Antibody Fv design against a conjugal transfer protein

Target, conjugal transfer protein (possibly a single domain): MNETVWLRCPVCGNKTRLKVRHDTELINFPLYCPKCKQETLINVKKTNLSVIKANTQIQKENIEL

Starting heavy and light chains, each numbered sequentially: VH: EVQLVESGGGLVQPKGSLKLSCATSGFTFSDHVMHWVRQAPGKDLEWVARILPKALNYATYYAASVKDRITISRDDSQSMLYLEMNSLRSEDTAMYYCVRGGSLFNPNVLDFWGQGTTLTVSS VL: EIQMTQTTSSLSASLGDRVTISCRASQDVDDMLNWYQQQPDGAVKLLIYYAENLESGVPSRFSGSGSGTDYSLTITNLEQEDIATYFCQQSYTEPLTFGGGTKLEIK

Modelled complex:
């Protein structure tokens, strides 16, 4: 079963332009919300979303590793 | 068992100030968007403000009717939500609810409500 | 801001009845429409989120439907505990806004 669902913005809850499957994994993914114009750094595993940081130095630290 | 317990309500004079508190337990407070919602006597529910978790930079959002007079804040170490209100007016008289936002997919779904605390602004 | 209208302010029904409560948004809210129950003592709980999703712990006799601007809450097999006021709320855009409520009384 490979149904897709819209990935929602953790700031405002509106649909982004991305769909995910139950087995989709996103790691350190910069998610853009077209409604609220926010970019958030997220992980998704088994349709569970976690926010790492928003508008932060986390991306720079990960790159420098 | 999720608990949200508001306190700090009471009677205040016009143009006065008051700070409401909400003590929370039974969930990971630091993961949730938190809201204040109010209801004046005999009136509709009115959303007042929300504050995002640390991962989203504690961003705050306010209803236009209260902007510049009200400050929402949180203390994640004590699992406390606050609402500081200044320049109080008679229309601020209401029951004030501490409200939890849903999971990160549902920040503006209001999935758990406290019992409320009453603010009365004398006229 | 989005205005939420519940045209029926109160209704009476009998135990075991089926009732439908309507909510209209002044613009399309993309199914981001939630339903709440407020008890006479003021206690509030979430029933339905995003138009049709039943909140955990809410009896299956509650259901939601609708899209665009028109939404409904349906309650079947009315029980005494269902005496409450029911509010819709949109979460599509700030400010979050609520309907005026529908007070349900059981004869």
């Amino acid at each position: 079963m490979n149904e897709t669902v819209w990935l929602r913005c953790p700031v405002c809850g509106n649909k982004t332009r991305l769909k995910v499957r139950h087995d989709t994994e996103l790691i350190n993914f910069p998610l853009y919300c077209p409604k609220c114009k926010q970019e958030t750094l997220i992980n998704v595993k088994k349709t569970n979303l976690s926010v790492i940081k928003a508008n932060t130095q986390i991306q720079k630290e990960n790159i420098e590793l | 068992e999720v608990q949200l317990v508001e306190s700090g309500g009471g009677l205040v004079q016009p143009k006065g100030s008051l700070k409401l508190s909400c003590a929370t337990s039974g969930f990971t407070f630091s993961d949730h968007v938190m809201h204040w919602v109010r209801q004046a006597p005999g009136k509709d529910l009115e959303w007042v403000a929300r504050i995002l978790p640390k991962a989203l930079n504690y961003a705050t959002y306010y209803a236009a009717s209260v902007k510049d007079r009200i400050t929402i804040s949180r203390d994640d170490s004590q699992s406390m939500l606050y609402l500081e209100m200044n320049s109080l007016r008679s229309e601020d008289t209401a029951m004030y609810y501490c409200v939890r936002g849903g999971s990160l997919f549902n920040p503006n779904v209001l999935d758990f409500w406290g019992q409320g605390t009453t603010l009365t602004v004398s006229s | 801001e989005i205005q939420m209208t519940q045209t029926t302010s109160s209704l009476s029904a009998s135990l075991g009845d089926r009732v439908t409560i309507s909510c209209r948004a002044s613009q399309d809210v993309d199914d981001m429409l939630n339903w709440y129950q407020q008890q006479p003592d003021g206690a509030v709980k979430l029933l339905i989120y995003y138009a049709e999703n039943l909140e955990s712990g809410v009896p299956s006799r509650f259901s939601g439907s609708g899209s665009g601007t028109d939404y409904s809450l349906t309650i079947t097999n009315l029980e005494q505990e269902d005496i409450a006021t029911y509010f819709c709320q949109q979460s599509y855009t700030e400010p979050l806004t609520f309907g005026g409520g529908t007070k349900l009384e059981i004869k």

All structures and binding effects described here were computed, not measured.

Trial 1 made two edits, R to Y at heavy position 50 and T to D at light position 93. Heavy R50 had hydrogen-bonded to the backbone of target V11, while light T93 only grazed target K35. Predicted affinity was severely compromised. The variant could not be placed reliably, and the loss could not be assigned to either edit.

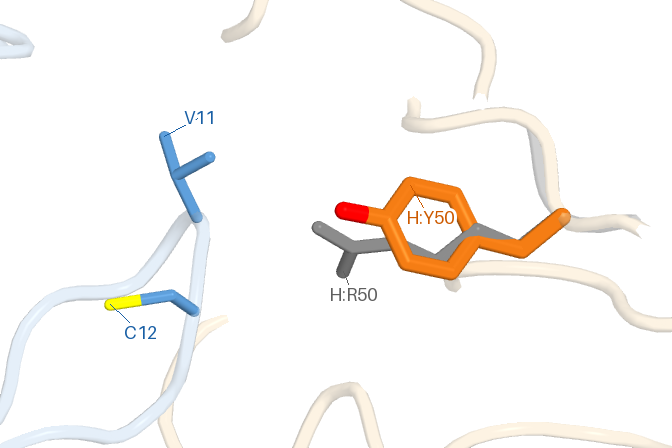
R to Y at heavy position 50, overlaid on the parent's pose near target V11 and C12, with the old side chain gray, the new one orange and the target blue. Throughout, dashed lines are the polar contacts of just the one model drawn; only those that persist from model to model count as bonds in the text.

Trial 2 changed L to Y at heavy position 56 and Y to R at light position 92. The leucine had nestled among target P10, V11, V51 and A54. The tyrosine had lain against target N14 and K35, with a backbone hydrogen bond to N14. The pair hurt modelled binding badly. No dependable pose emerged, though crowding at heavy 56 or a positive charge beside target K35 could have contributed.

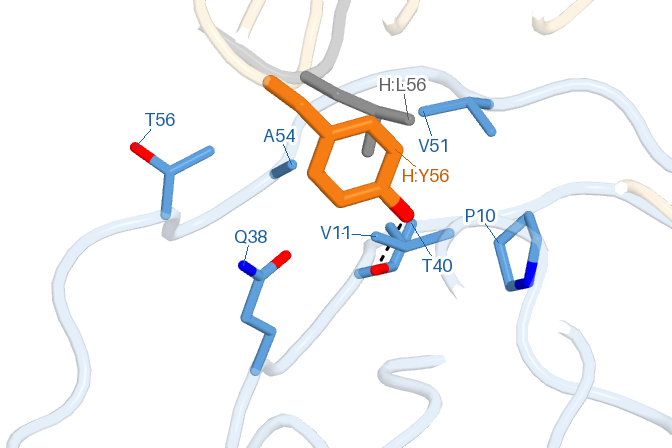
L to Y at heavy position 56, with target P10, V11, V51 and A54.

Trial 3 changed L to M at heavy position 56, in that same nonpolar patch, and D to F at light position 30, which had formed a salt bridge with target K15. These edits greatly weakened predicted affinity. The binding mode was uncertain. Losing leucine's branched shape or the charge pair might have been responsible.

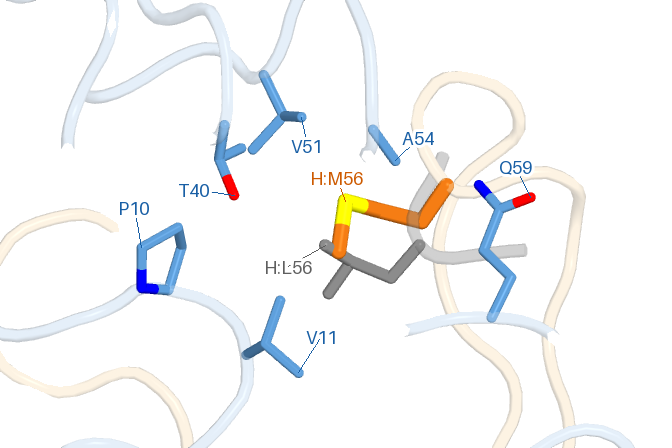
L to M at heavy position 56, with target P10, V11, V51 and A54.

Trial 4 changed V to T at heavy position 33, which had no stable contact, and L to T at heavy position 104, which had rested on target L49. Predicted affinity improved, and the variant became the parent. Heavy T104 kept that contact and added a hydrogen bond to the L49 backbone, as a hydroxyl beside a strand can. Heavy T33 stayed clear of the target, but the trial did not separate the two edits.

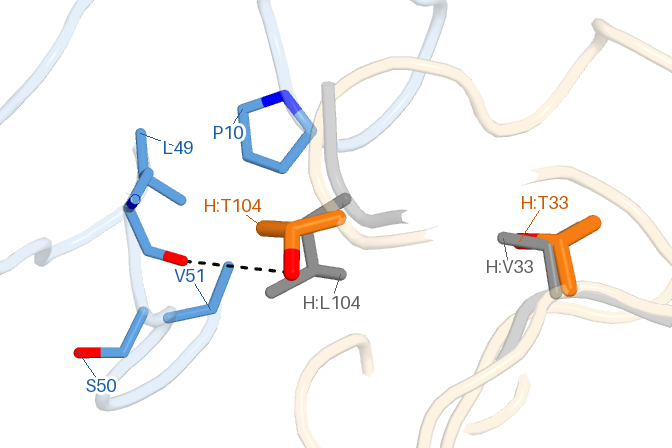
L to T at heavy position 104 and V to T at heavy position 33, with target L49, S50 and V51.

Trial 5 changed N to P at heavy position 57, which had brushed target A54 and T56. This neither helped nor hurt modelled binding appreciably, and the parent was kept. Proline still skimmed target A54, suggesting that the asparagine had contributed little.

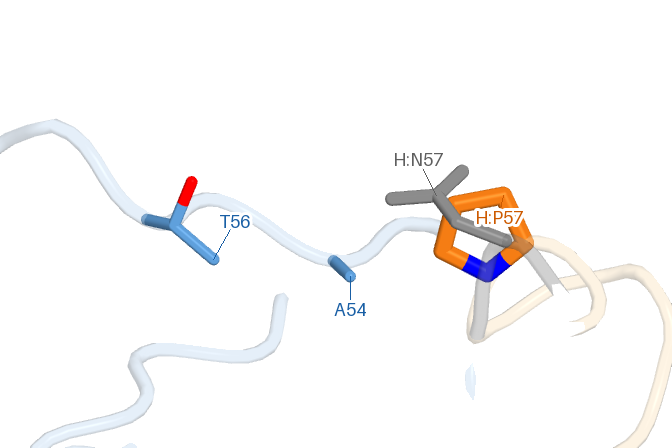
N to P at heavy position 57, with target A54 and T56.

Trial 6 changed A to T at heavy position 55 and P to D at heavy position 107. The alanine had touched target V51 and shared a backbone hydrogen bond with target A54, and the proline had sat against target C12 and G13. The edits sharply weakened predicted affinity, leaving no trustworthy pose. Either close fit may have been unable to take a larger or charged side chain.

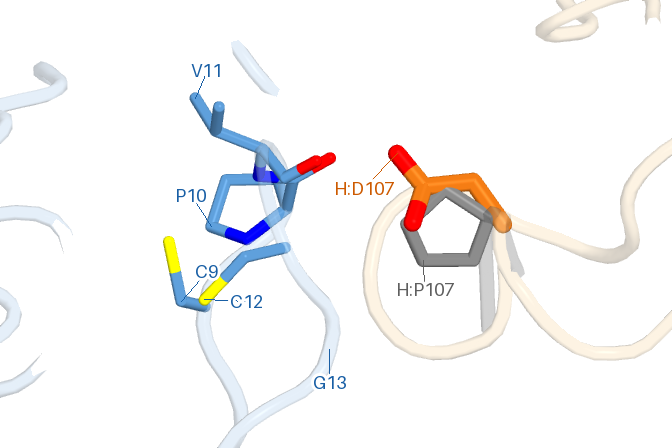
P to D at heavy position 107, overlaid on the parent's pose near target C12 and G13.

Trial 7 changed F to S at heavy position 105, whose ring had lain across target L7, R8 and L49. Predicted affinity improved, and the edit was carried forward. Serine made only glancing contact with target R8, C9, G13 and L49, and heavy A55 lost its backbone bond to target A54. The contacts did not explain the gain, though a small residue may have suited this spot better.

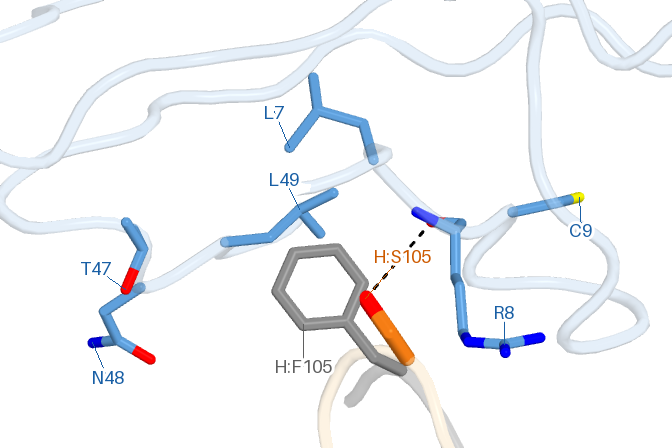
F to S at heavy position 105, with target L7, R8, C9 and L49.

Trial 8 changed P to I at heavy position 53 and D to A at heavy position 111, neither of which had a lasting contact. The pair helped modelled binding and joined the parent. Heavy I53 met target V51, heavy A55 regained its backbone bond, and heavy L56 picked up target A54 and I58 while leaving T40. Heavy L52 eased off target V11, and heavy A111 remained out of contact. Better seating of CDR-H2 against the target strand was a plausible cause, but neither edit was tested alone.

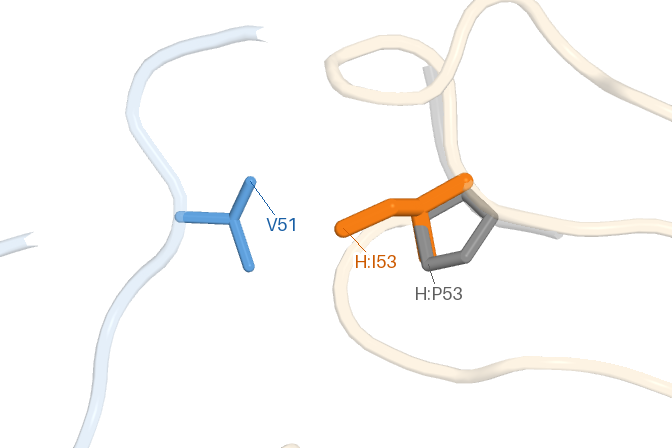
P to I at heavy position 53 beside target V51, with the old binder overlaid on the new pose.

Trial 9 changed A to E at heavy position 59, which had leaned on target I58, and P to L at light position 95, which had no stable contact. The edits weakened predicted affinity and were dropped. The pose moved, and heavy E59 only grazed target Q38, while light L95 made no steady contact. Heavy L56 lost target A54 and I58, and heavy P107 lost target C12. A charge may have suited the nonpolar I58 poorly, or removing the proline may have altered CDR-L3.

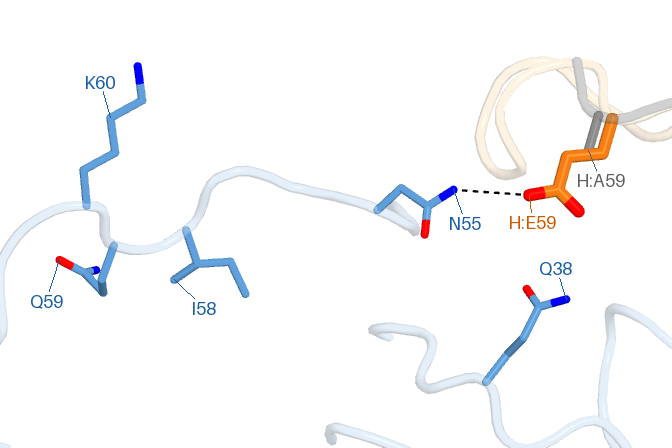
A to E at heavy position 59, with target Q38, I58 and K60.

Trial 10 changed S to V at heavy position 105 and M to L at light position 32. The serine had skimmed target R8, G13 and L49, and the methionine had covered target G13 and N14. Predicted affinity was compromised. Heavy V105 pressed on target L49, and light L32 kept only target N14. In a shifted pose, heavy T104 lost its hydrogen bond, and heavy L56 and A59 left target I58. Extra nonpolar bulk at heavy 105 may have been unfavorable, although the light edit could also have been the cause.

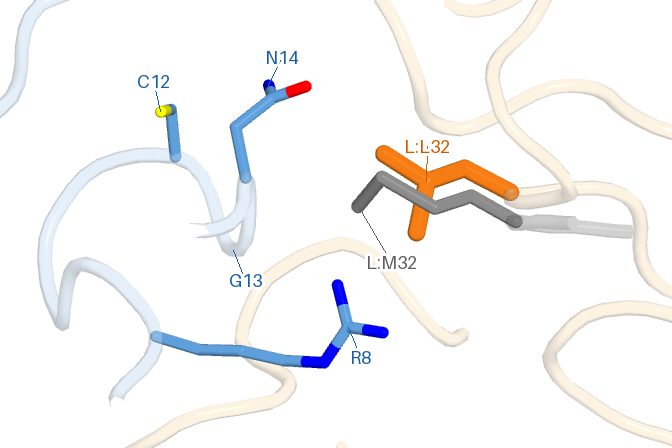
M to L at light position 32, with target G13 and N14.

Trial 11 changed only R to A at heavy position 50, the hydrogen-bond donor to the target V11 backbone. This hurt modelled binding severely. Alanine made no stable contact, the pose shifted, heavy L56 lost target A54 and I58, and heavy A59 also lost I58. The long arginine probably anchored the binder to the target loop.

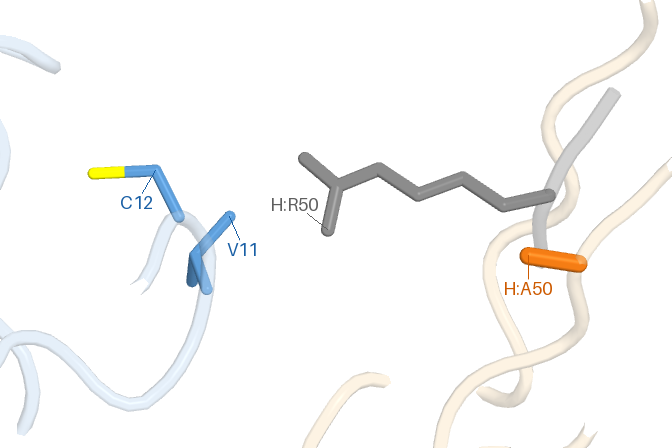
R to A at heavy position 50, with target V11 and C12.

Trial 12 changed L to W at heavy position 56, which by then touched target P10, V11, V51, A54 and I58. The edit greatly weakened predicted affinity. Tryptophan kept most of those neighbors, trading I58 for T40, but the pose moved. Heavy I53 and A55 came off target V51, and the backbone bond to target A54 broke. Taken with the tyrosine and methionine variants, this suggested that the patch favored leucine's compact shape over longer side chains.

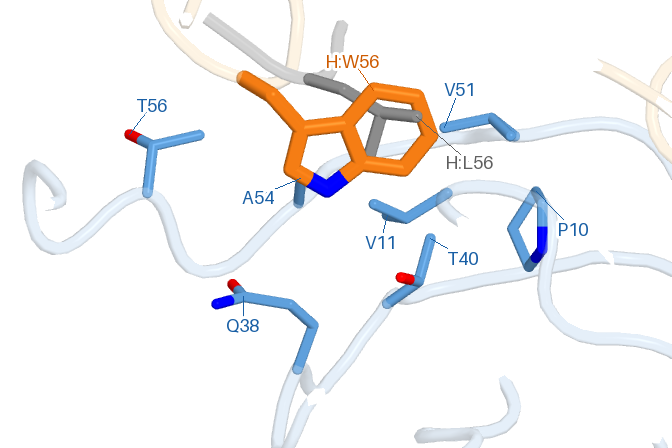
L to W at heavy position 56, with target P10, V11, T40, V51 and A54.

Trial 13 changed M to H at light position 32, which had lain over target G13 and N14. Predicted affinity was essentially unaltered, so the parent stayed. Histidine hydrogen-bonded to target R8 and touched target N14 and K15, and heavy S105 settled against target L49. Heavy T104 lost its hydrogen bond and heavy L56 lost target I58, so gains and losses may have cancelled.

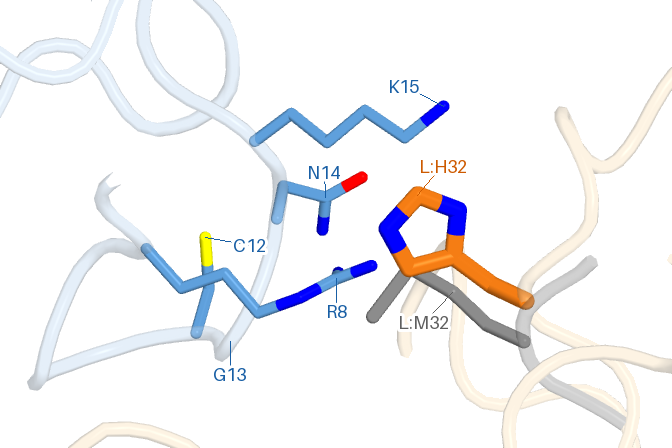
M to H at light position 32, with target R8, N14 and K15.

Trial 14 changed R to H at heavy position 50, again replacing the partner of the target V11 backbone. Modelled binding was hurt badly. Histidine made no lasting contact, heavy L56 lost target I58, and light Y92 lost its bond to target N14. As with alanine and tyrosine, the replacement apparently could not reproduce arginine's reach and hydrogen bonding.

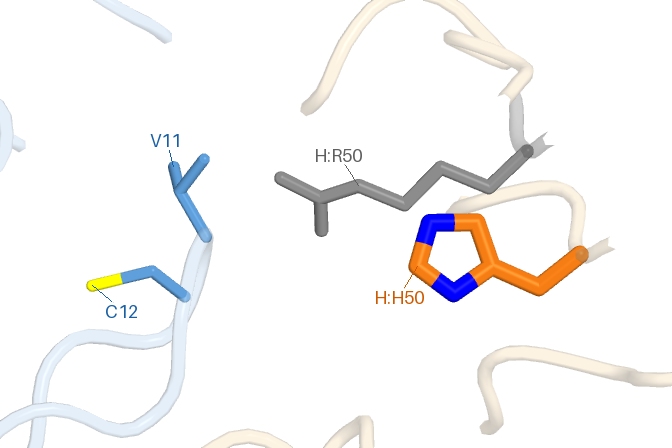
R to H at heavy position 50, with target V11 and C12.

Trial 15 changed L to D at heavy position 52 and N to G at heavy position 57. The leucine had lightly touched target V11, and the asparagine target A54, I58 and K60. The edits sharply weakened predicted affinity, and no reliable pose was found. A charge near V11 or a looser CDR-H2 could have been the cause.

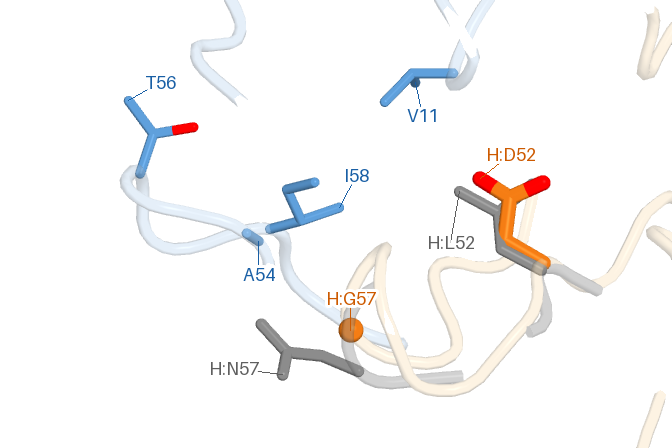
L to D at heavy position 52 and N to G at heavy position 57, overlaid on the parent's pose near target V11, A54 and I58.

Trial 16 changed T back to L at heavy position 104, where threonine had touched target L49 and bonded to its backbone. Predicted affinity was about unaltered, and threonine was retained. Leucine lay against target L49 and S50 without the hydrogen bond. That bond therefore seemed dispensable in this parent, leaving the source of the gain in trial 4 unsettled.

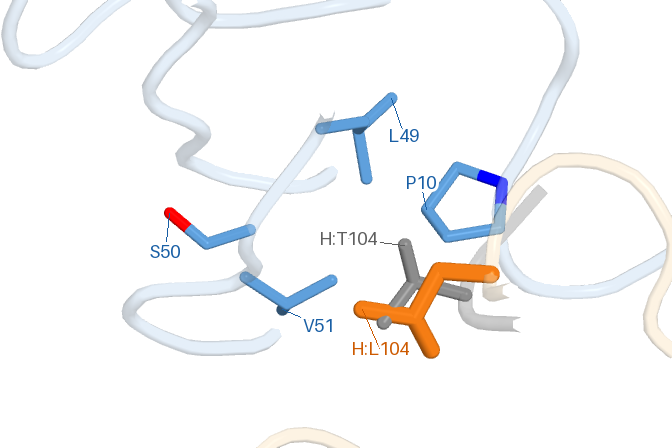
T to L at heavy position 104, with target L49 and S50.

Trial 17 changed Y to D at heavy position 58, which had no stable contact. This neither helped nor hurt modelled binding noticeably and was not adopted. Aspartate also stayed off the target, which probably explained the tolerance, although heavy L56 gained a contact with target T40.

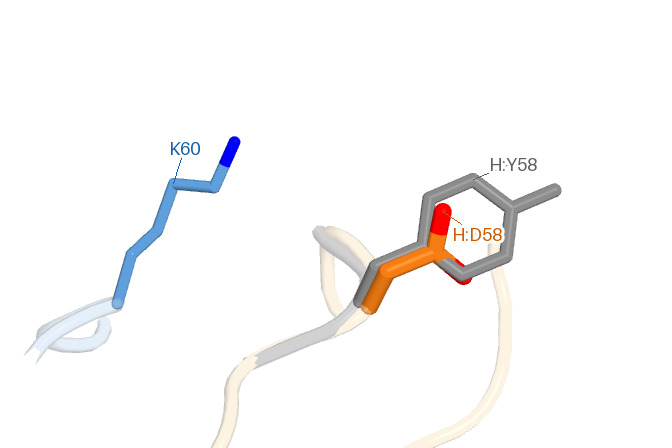
Y to D at heavy position 58, with target K60.

The best design was the parent from trial 8, with heavy T33, I53, T104, S105 and A111 and an unchanged light chain. Its predicted binding was far better than that of the start, and its interface was modelled with confidence.

Final design: VH: EVQLVESGGGLVQPKGSLKLSCATSGFTFSDHTMHWVRQAPGKDLEWVARILIKALNYATYYAASVKDRITISRDDSQSMLYLEMNSLRSEDTAMYYCVRGGSTSNPNVLAFWGQGTTLTVSS VL: EIQMTQTTSSLSASLGDRVTISCRASQDVDDMLNWYQQQPDGAVKLLIYYAENLESGVPSRFSGSGSGTDYSLTITNLEQEDIATYFCQQSYTEPLTFGGGTKLEIK

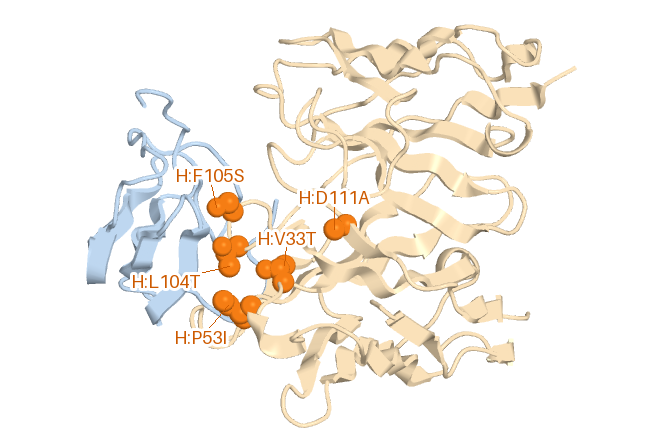
The final complex, with the target pale blue, the binder pale orange and the side chains that differ from the start as orange spheres.

The predictions favored arginine at heavy 50, bonded to the target V11 backbone, and leucine at heavy 56, among target P10, V11, V51, A54 and I58. Every variant that replaced either did far worse. Around them, the best design used nonpolar heavy I53 and A55 against target V51, and small heavy A59 against target I58. Heavy P107 and light Y92 held the target loop from C12 to N14, though both were only edited in pairs. Light Y50 lay against target R8, and heavy framework residues T60, Y62 and K67 met target K60 and N62, all untested by edits.

Serine was favored over phenylalanine at heavy 105. Heavy 104 accepted threonine or leucine against target L49, light 32 accepted methionine or histidine, and heavy 57 and 58 tolerated proline and aspartate respectively. The predictions argued against replacing heavy R50, against added bulk at heavy 56 or 105 and, less certainly, against acidic residues at heavy 52, 59 and 107, which faced largely nonpolar target surface.